The target is an HMA domain-containing protein from Myxococcia.

Target sequence: MKKVIAGFLLAAGLSTAALAAEKTETIQVSGWHCGGCAAKTESALKDVKGVTTVLADRNKKSVTVTYDDSKVKRADLEKAITDSGFSAN

Starting minibinder: SFFDRFAGYNKEVVEKIKEKAQEIFKKIGDEEAKEKIEDMLYNYFENRVEAKVSDEQIVADAIDFLEDGYEEVKSR

Folding the sequences together gives this model.
């Protein structure tokens, strides 16, 4: 009878929901010299698949991004920023 | 209308944003530029709602965006 092993696998389904691998990172950005630059940066980052939230802070010259670490890496976020015409630090 | 996208959020917050947006939109003669600002405003607002930013800060950020977006459009 191998049913006991199958029962353990079914319980793992609940654990899968608890394995959400979201990471939050704050990236310094240079080059926001225009009125809509922060919003442009947010739009570019929001378009990256795996990004959940994006908040630009014009006072701190940074953007805070929450993303799925299994789909997106910091380097991908930095690339989106530089492709928009800004510098990621 | 565009502001129907904000339906269901705190009415006082939405009304404050709407008043400022309408003031700025009257100064914009280019409909394409207005549409770009509308799309960016909604995304800017939605990002803050999703991140659970305080209502006071959401209004402040939206107004700041609208004023900055107008200057960008005015420059070209």
């Amino acid at each position: 009878m191998k049913k006991v092993i199958a029962g353990f696998l079914l319980a793992a389904g609940l654990s899968t929901a608890a394995l959400a691998a979201e990471k939050t990172e704050t990236i310094q950005v240079s080059g926001w010299h225009c009125g809509g630059c922060a919003a442009k940066t947010e739009s570019a980052l929001k378009d990256v698949k795996g990004v959940t939230t994006v908040l630009a802070d014009r006072n701190k010259k940074s953007v805070t991004v929450t993303y799925d670490d299994s789909k997106v890496k910091r380097a991908d976020l930095e690339k989106a920023i530089t492709d928009s015409g800004f510098s990621a630090n | 209308s565009f502001f129907d996208r904000f339906a269901g959020y705190n009415k006082e917050v939405v009304e404050k944003i709407k008043e400022k947006a309408q003031e700025i939109f009257k100064k914009i003669g280019d409909e394409e530029a207005k549409e770009k600002i509308e799309d960016m405003l909604y995304n800017y607002f939605e990002n803050r709602v999703e991140a659970k930013v305080s209502d006071e800060q959401i209004v402040a950020d939206a107004i700041d965006f609208l004023e900055d977006g107008y200057e960008e459009v005015k420059s070209r």

All structures and binding outcomes here are computed predictions, not measurements.

Round 1 tries Y42F/Y44F in the binder's third helix, and predicted binding is worse than that of the starting design. Binder Y42 has no lasting contact with the target, while Y44 rests against A39 and E42 on a target helix. Each replacement removes only a hydroxyl, yet the variant can no longer be placed reliably on the target. Y44 is the likelier cause, given its location. The starting design remains the template, the best design so far and the one being edited.

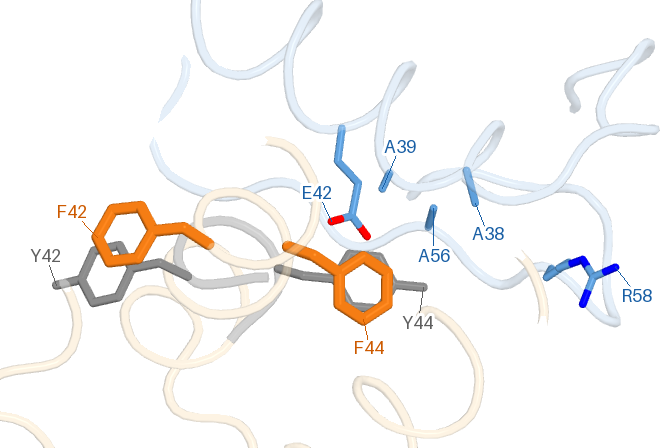
Y42F/Y44F near target A39 and E42, with old side chains in gray, new ones in orange and target residues in blue. Each close-up shows one of several predicted models, with close polar atoms joined by dashes; a bond that most other predictions lack is treated as absent in the text.

Carrying M40L/E72D in round 2, the binder forms a stronger predicted interaction than the template. In helix 3, L40 sits against target A39 just as methionine did. In helix 4, D72 only grazes target C34 and G35, like the glutamate before it. Both new side chains are less flexible, which may help, but the contacts don't explain the gain. This becomes the template.

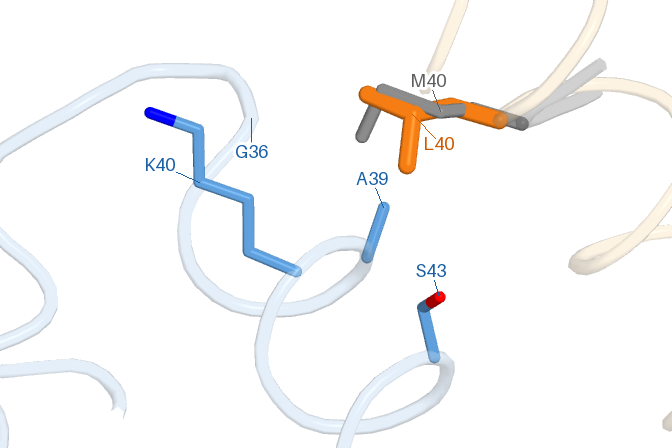
M40L beside target G36, A39, K40 and S43.

With N47Q/D72A in round 3, predicted binding suffers. Binder N47, in helix 3, hydrogen bonds to target E42; the longer glutamine instead leans on target K46 and bonds to the backbone of V54. Binder A72 just brushes target G36, and L40 loses its contact with target A39. The new contacts apparently don't repay the lost ones, though either replacement could be responsible.

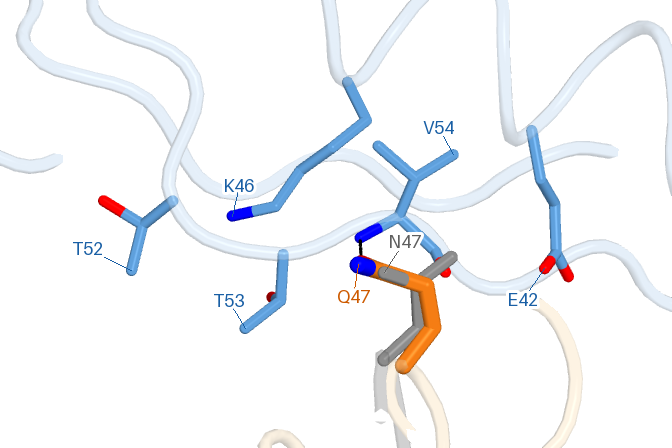
N47Q among target E42, K46 and V54.

Swapping in R48Q/D68E in round 4 is expected to leave a far weaker binder. In the template, R48 on helix 3 forms a salt bridge with target E42 and lies against L55, while binder D68 on helix 4 pairs with target R58 and touches G35. Glutamine removes one charge and glutamate pushes the other farther out, so both pairs could be disturbed. No dependable binding arrangement emerges to show which matters more.

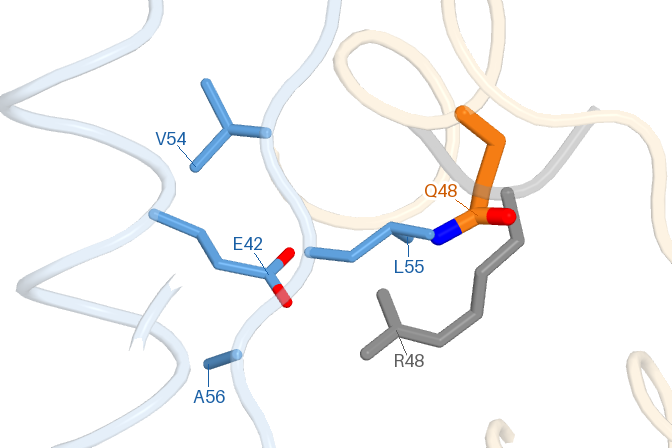
R48Q, laid onto the earlier design's pose, near target E42, L55 and A56.

Round 5 brings K36E/G69Y; relative to the template, predicted binding improves greatly. Neither old residue had a steady partner. Now binder E36, in helix 3, forms a salt bridge with target K40, which the old lysine would have tended to repel. Y69, in helix 4, lightly touches target G35 and G36.

Binder D68 and D72 also gain hydrogen bonds to the backbone of target G36 and G35, respectively. Having no side chains, these loop glycines leave their backbone easy to reach. The credit can't be divided between the two replacements, and both join the template.

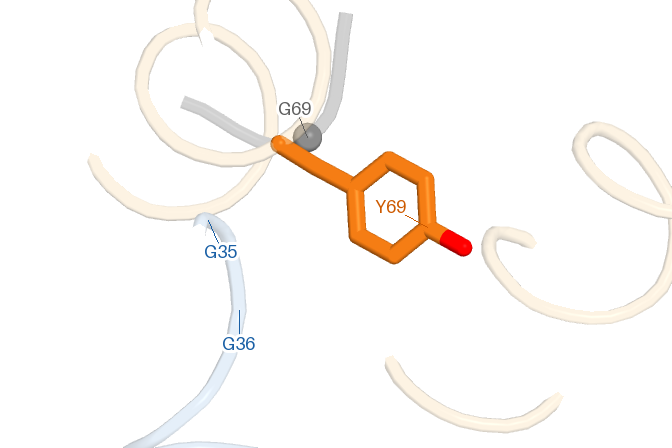
G69Y next to target G35 and G36.

The modeled complex in round 6 suggests that N43Y/Y44L greatly loosens binding. In helix 3, binder N43 gives up a hydrogen bond to target S43, and the tyrosine simply rests there. Where Y44 covered target A39 and E42, leucine hardly reaches E42, and binder N47 loses its bond to that glutamate too. Leucine may be too small to stand in for the ring, although the new bulk next door could contribute.

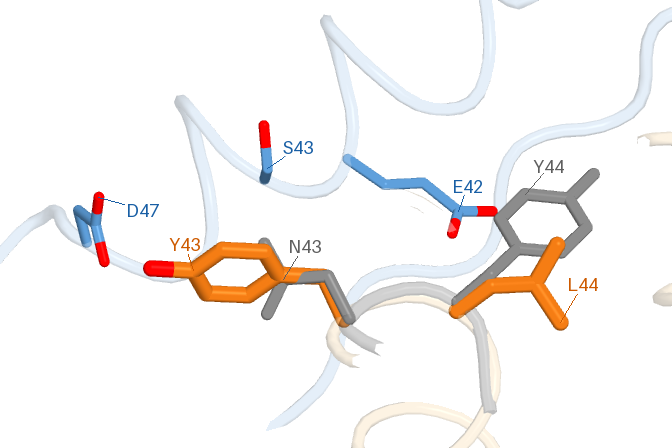
N43Y/Y44L near target E42, S43 and D47, with the old binder laid onto the new pose.

Predicted binding after N43D/Y69Q, in round 7, is far worse than the template's. Binder D43 keeps only a faint contact with target S43 in place of the hydrogen bond. Q69 skims target G35 and G36 much as tyrosine did, but binder D68 loses its backbone bond to target G36 and its close fit against R58. One reading is that the ring at 69 helps position its neighbor.

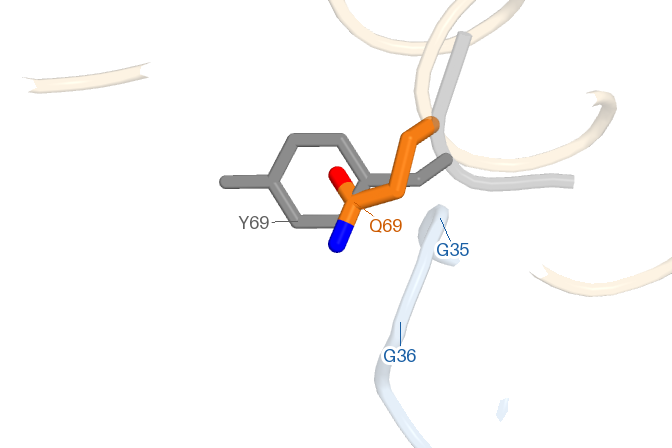
Y69Q beside target G35 and G36.

Carrying F6Y/N43P in round 8, the binder is predicted to hold the target more strongly. Position 6, in helix 1, makes no steady target contact with either side chain. P43 gives up the hydrogen bond to target S43, and binder D68 stops resting on target G35, so the contacts offer no reason for the gain. Proline might adjust the shape of helix 3, but that is a guess. The bond to target S43 does appear dispensable, and both replacements are carried forward.

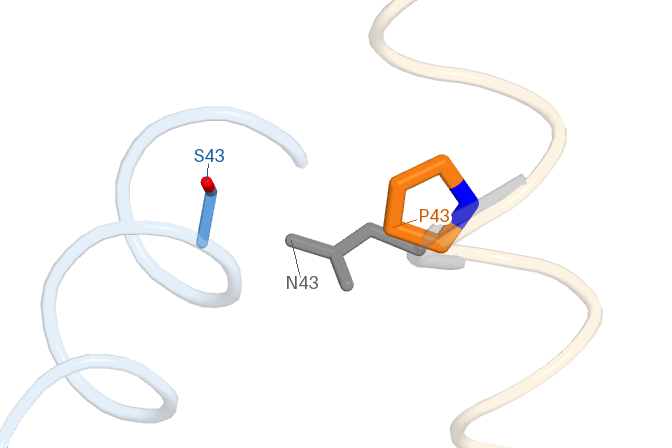
N43P next to target S43.

With K18R/K52G in round 9, predicted binding is essentially unaffected. Binder position 18 lies in helix 2 and position 52 in a loop, and neither engages the target before or after. That fits the neutral outcome, and the template keeps both lysines.

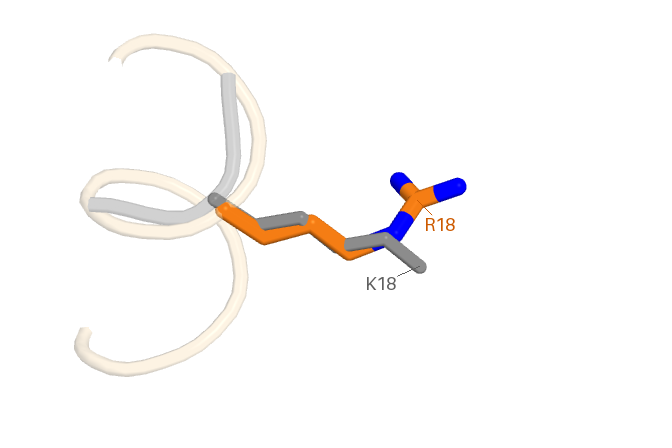
K18R, with no target residue close enough to draw.

Swapping in R48E/D64E in round 10 gives a far weaker predicted binder, with no trustworthy placement on the target. Binder R48 pairs with target E42, lies along L55 and hydrogen bonds to the backbone of A56. A glutamate here would set one negative charge against another and could not donate that bond. Lengthening binder D64, in helix 4, may also strain its salt bridge with target R58.

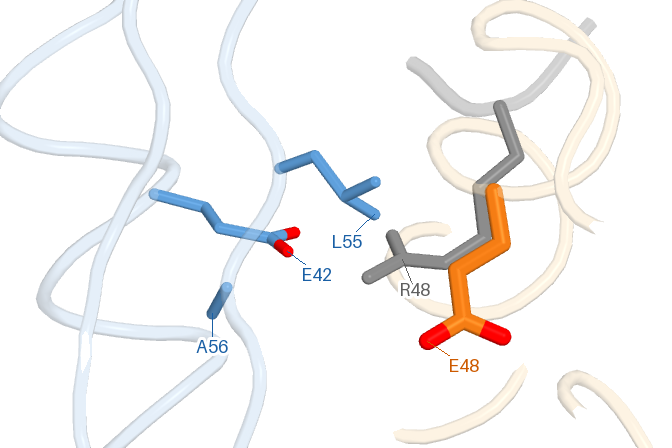
R48E near target E42, L55 and A56.

Round 11 brings N47Q/R48K; predicted binding deteriorates sharply, and the position of the binder is again uncertain. Both original residues engage target E42. Lysine keeps the positive charge but lacks arginine's broad guanidinium group, which can bond to several partners at once. Charge alone may be insufficient, though N47Q also appeared in a losing pair in round 3 and could share the blame.

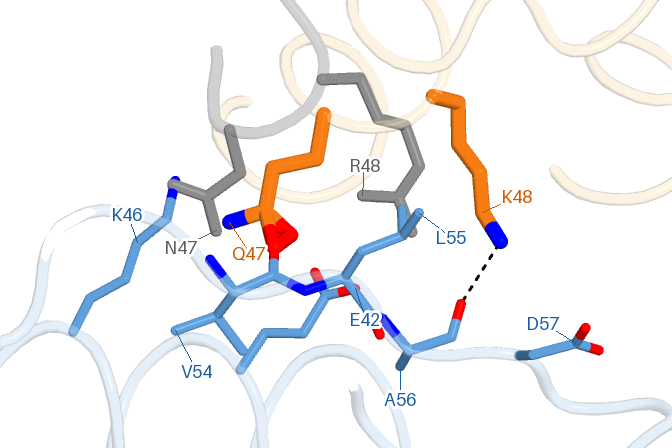
N47Q/R48K near target E42, K46, L55 and A56.

Modeling in round 12 suggests that R48F/D64F loosens binding severely, and it yields no convincing complex. The binder's salt bridges to target E42 and R58 both become impossible. Phenylalanine could in principle suit target L55, but greasy rings seem a poor exchange for partners to those two charges.

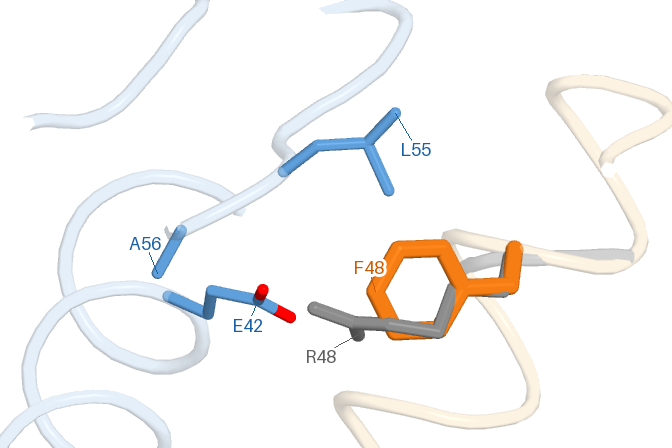
R48F, laid onto the earlier design's pose, beside target E42, L55 and A56.

After E36N/D68H in round 13, computed binding is far worse than the template's. Neutral N36 loses the salt bridge with target K40. H68 still touches target R58 and hydrogen bonds to it, but lacks the aspartate's salt bridge and its bond to the backbone of target G36. Binder Y69 settles onto that glycine as F65 leaves it. Losing two charge pairs at once plausibly accounts for the drop.

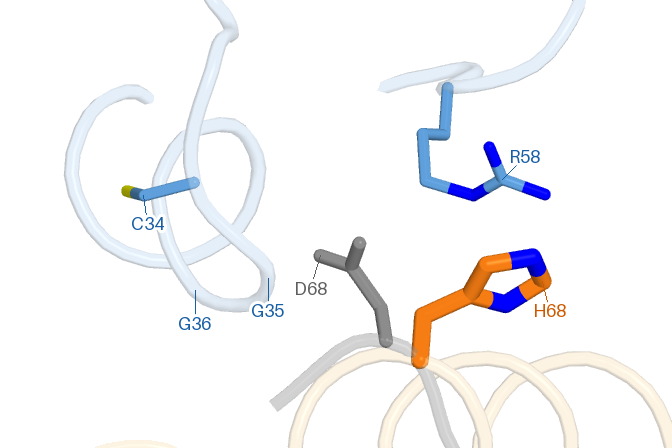
D68H among target C34, G35, G36 and R58.

Carrying I63F/D72E in round 14, the binder forms a weaker predicted interaction. Position 63, in helix 4, has no regular target contact either way. E72 does what D72 did, sitting against target C34 and G35 and bonding to the G35 backbone. The contacts leave this loss unexplained; a more flexible acid or a bulkier residue within the binder could each carry a cost.

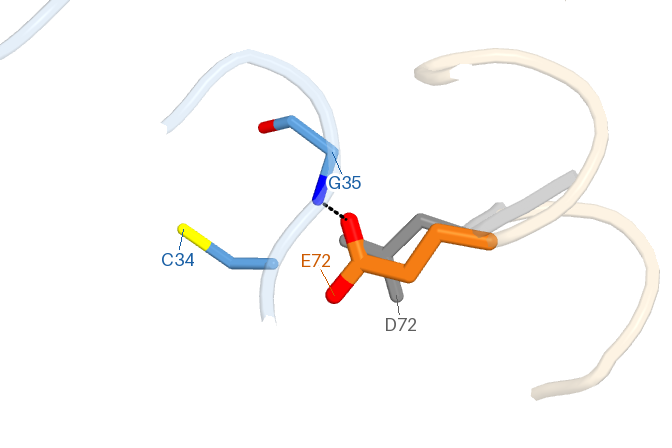
D72E beside target C34 and G35.

With Y44F/Y69F in round 15, predicted binding suffers badly. Binder F69 still lies against target G35 and adds G36, but F44 only grazes target A39 and E42, and binder N47 loses its hydrogen bond to E42. The same bond vanished in the variant carrying Y44L. This hints that the Y44 hydroxyl helps organize the patch, though Y44 is not replaced alone in either case.

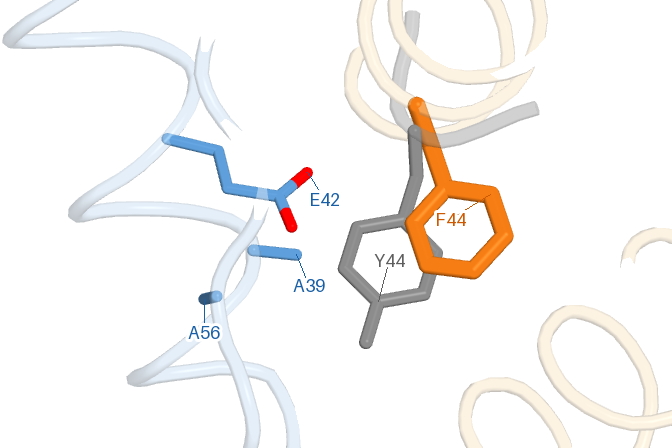
Y44F near target A39, E42 and A56.

Swapping in Y69S/D72E in round 16 is expected to leave a much weaker binder. The template's Y69 rests on target G35, whereas little serine scarcely reaches the loop. Binder E72 still touches target G35, but without the backbone bond or the contact with C34. It kept both in round 14, with Y69 present, so the ring probably supports the contacts made at position 72.

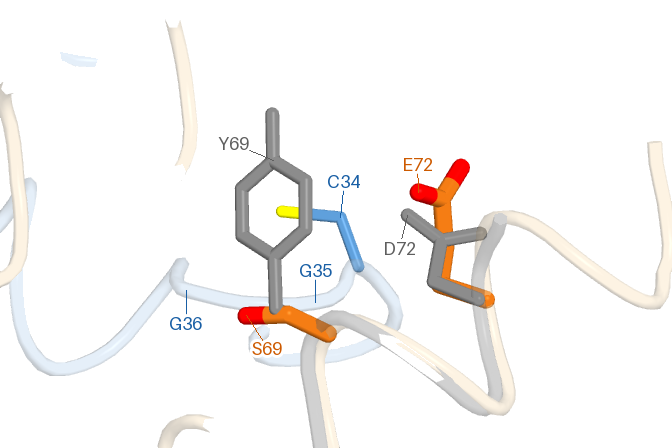
Y69S/D72E along target C34, G35 and G36.

Round 17 brings E50S/F65L; against the template, predicted binding deteriorates greatly. In helix 3, binder E50's salt bridge with target K46 gives way to a glancing contact with T53. In helix 4, F65 spans target G36 and A39, while leucine reaches only A39. Binder Y69 also leaves target G35, which D68 now touches. Both the lost charge and the smaller hydrophobic surface are plausible causes.

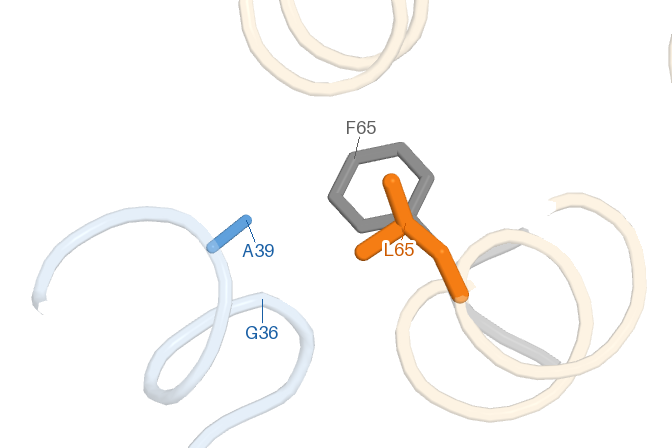
F65L next to target G36 and A39.

The modeled complex in round 18 suggests that E36K/L40M loosens binding. Both replacements restore starting residues. Binder K36 cannot pair with target K40, and M40 lies on target G36, where leucine had covered A39 and K40. Each change thus removes a contact with the target's lysine, which suggests that it is worth engaging.

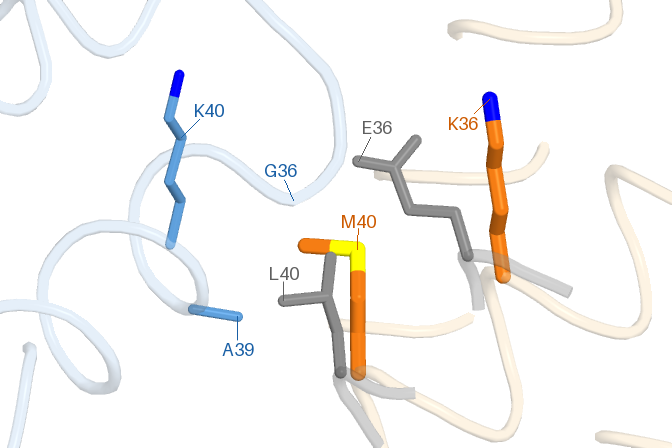
E36K/L40M near target G36, A39 and K40.

Predicted binding after E36A/Y69S, in round 19, is far worse than the template's. Alanine drops the salt bridge with target K40, and serine makes only slight contact with target G35 and G36. Binder D72, though unchanged, loses its contact with target C34 and its bond to the G35 backbone. That echoes round 16 and strengthens the inference that Y69 steadies this part of the interface.

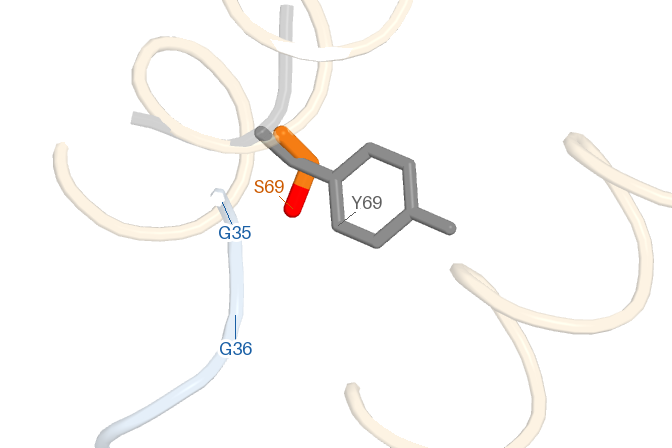
Y69S beside target G35 and G36.

The best design overall is the template from round 8, which carries F6Y/K36E/M40L/N43P/G69Y/E72D. It is predicted to bind far better than the starting design, and its interface is modeled with confidence.

Final sequence: SFFDRYAGYNKEVVEKIKEKAQEIFKKIGDEEAKEEIEDLLYPYFENRVEAKVSDEQIVADAIDFLEDYYEDVKSR

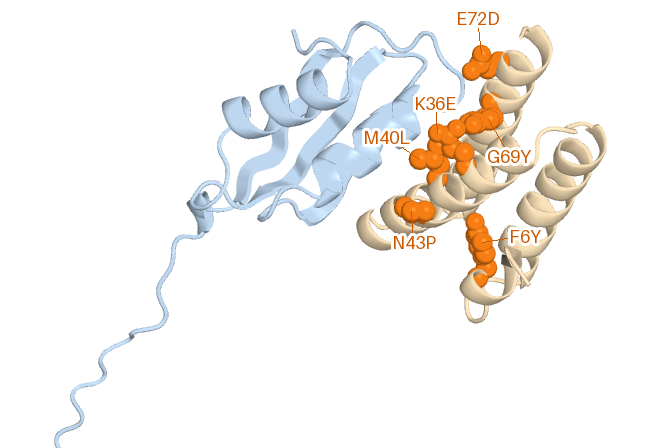
The whole final complex, with the target in pale blue, the binder in pale orange and side chains that differ from the start as orange spheres.

Against this target, the predictions favor two binder helices that combine close packing with matched charges. Because the replacements came in pairs, the role of each position is an inference. On helix 3, the favored choices are arginine at 48, to reach target E42, L55 and the A56 backbone together, with asparagine at 47 and tyrosine at 44 also meeting target E42. Glutamates at binder positions 36 and 50 answer target K40 and K46. Binder L40, Y44 and F65 supply broad surfaces around the small target A39, while the small, nonpolar binder residues A51 and V53, never varied, rest on target L55.

On helix 4, the predictions favor short acids: aspartates at 64 and 68 to pair with target R58, and at 68 and 72 to bond to the backbone of the target's glycine loop. Tyrosine at 69 appears to support those backbone bonds. Binder position 43 accepts proline and needs no target contact.

The changes to avoid are those that remove or reverse the paired charges, or shrink the aromatic residues at binder positions 44, 65 and 69. Even conservative replacements deserve caution: every variant carrying Y44F, N47Q, R48K or a glutamate in place of one of those three aspartates is predicted to bind less well than its template.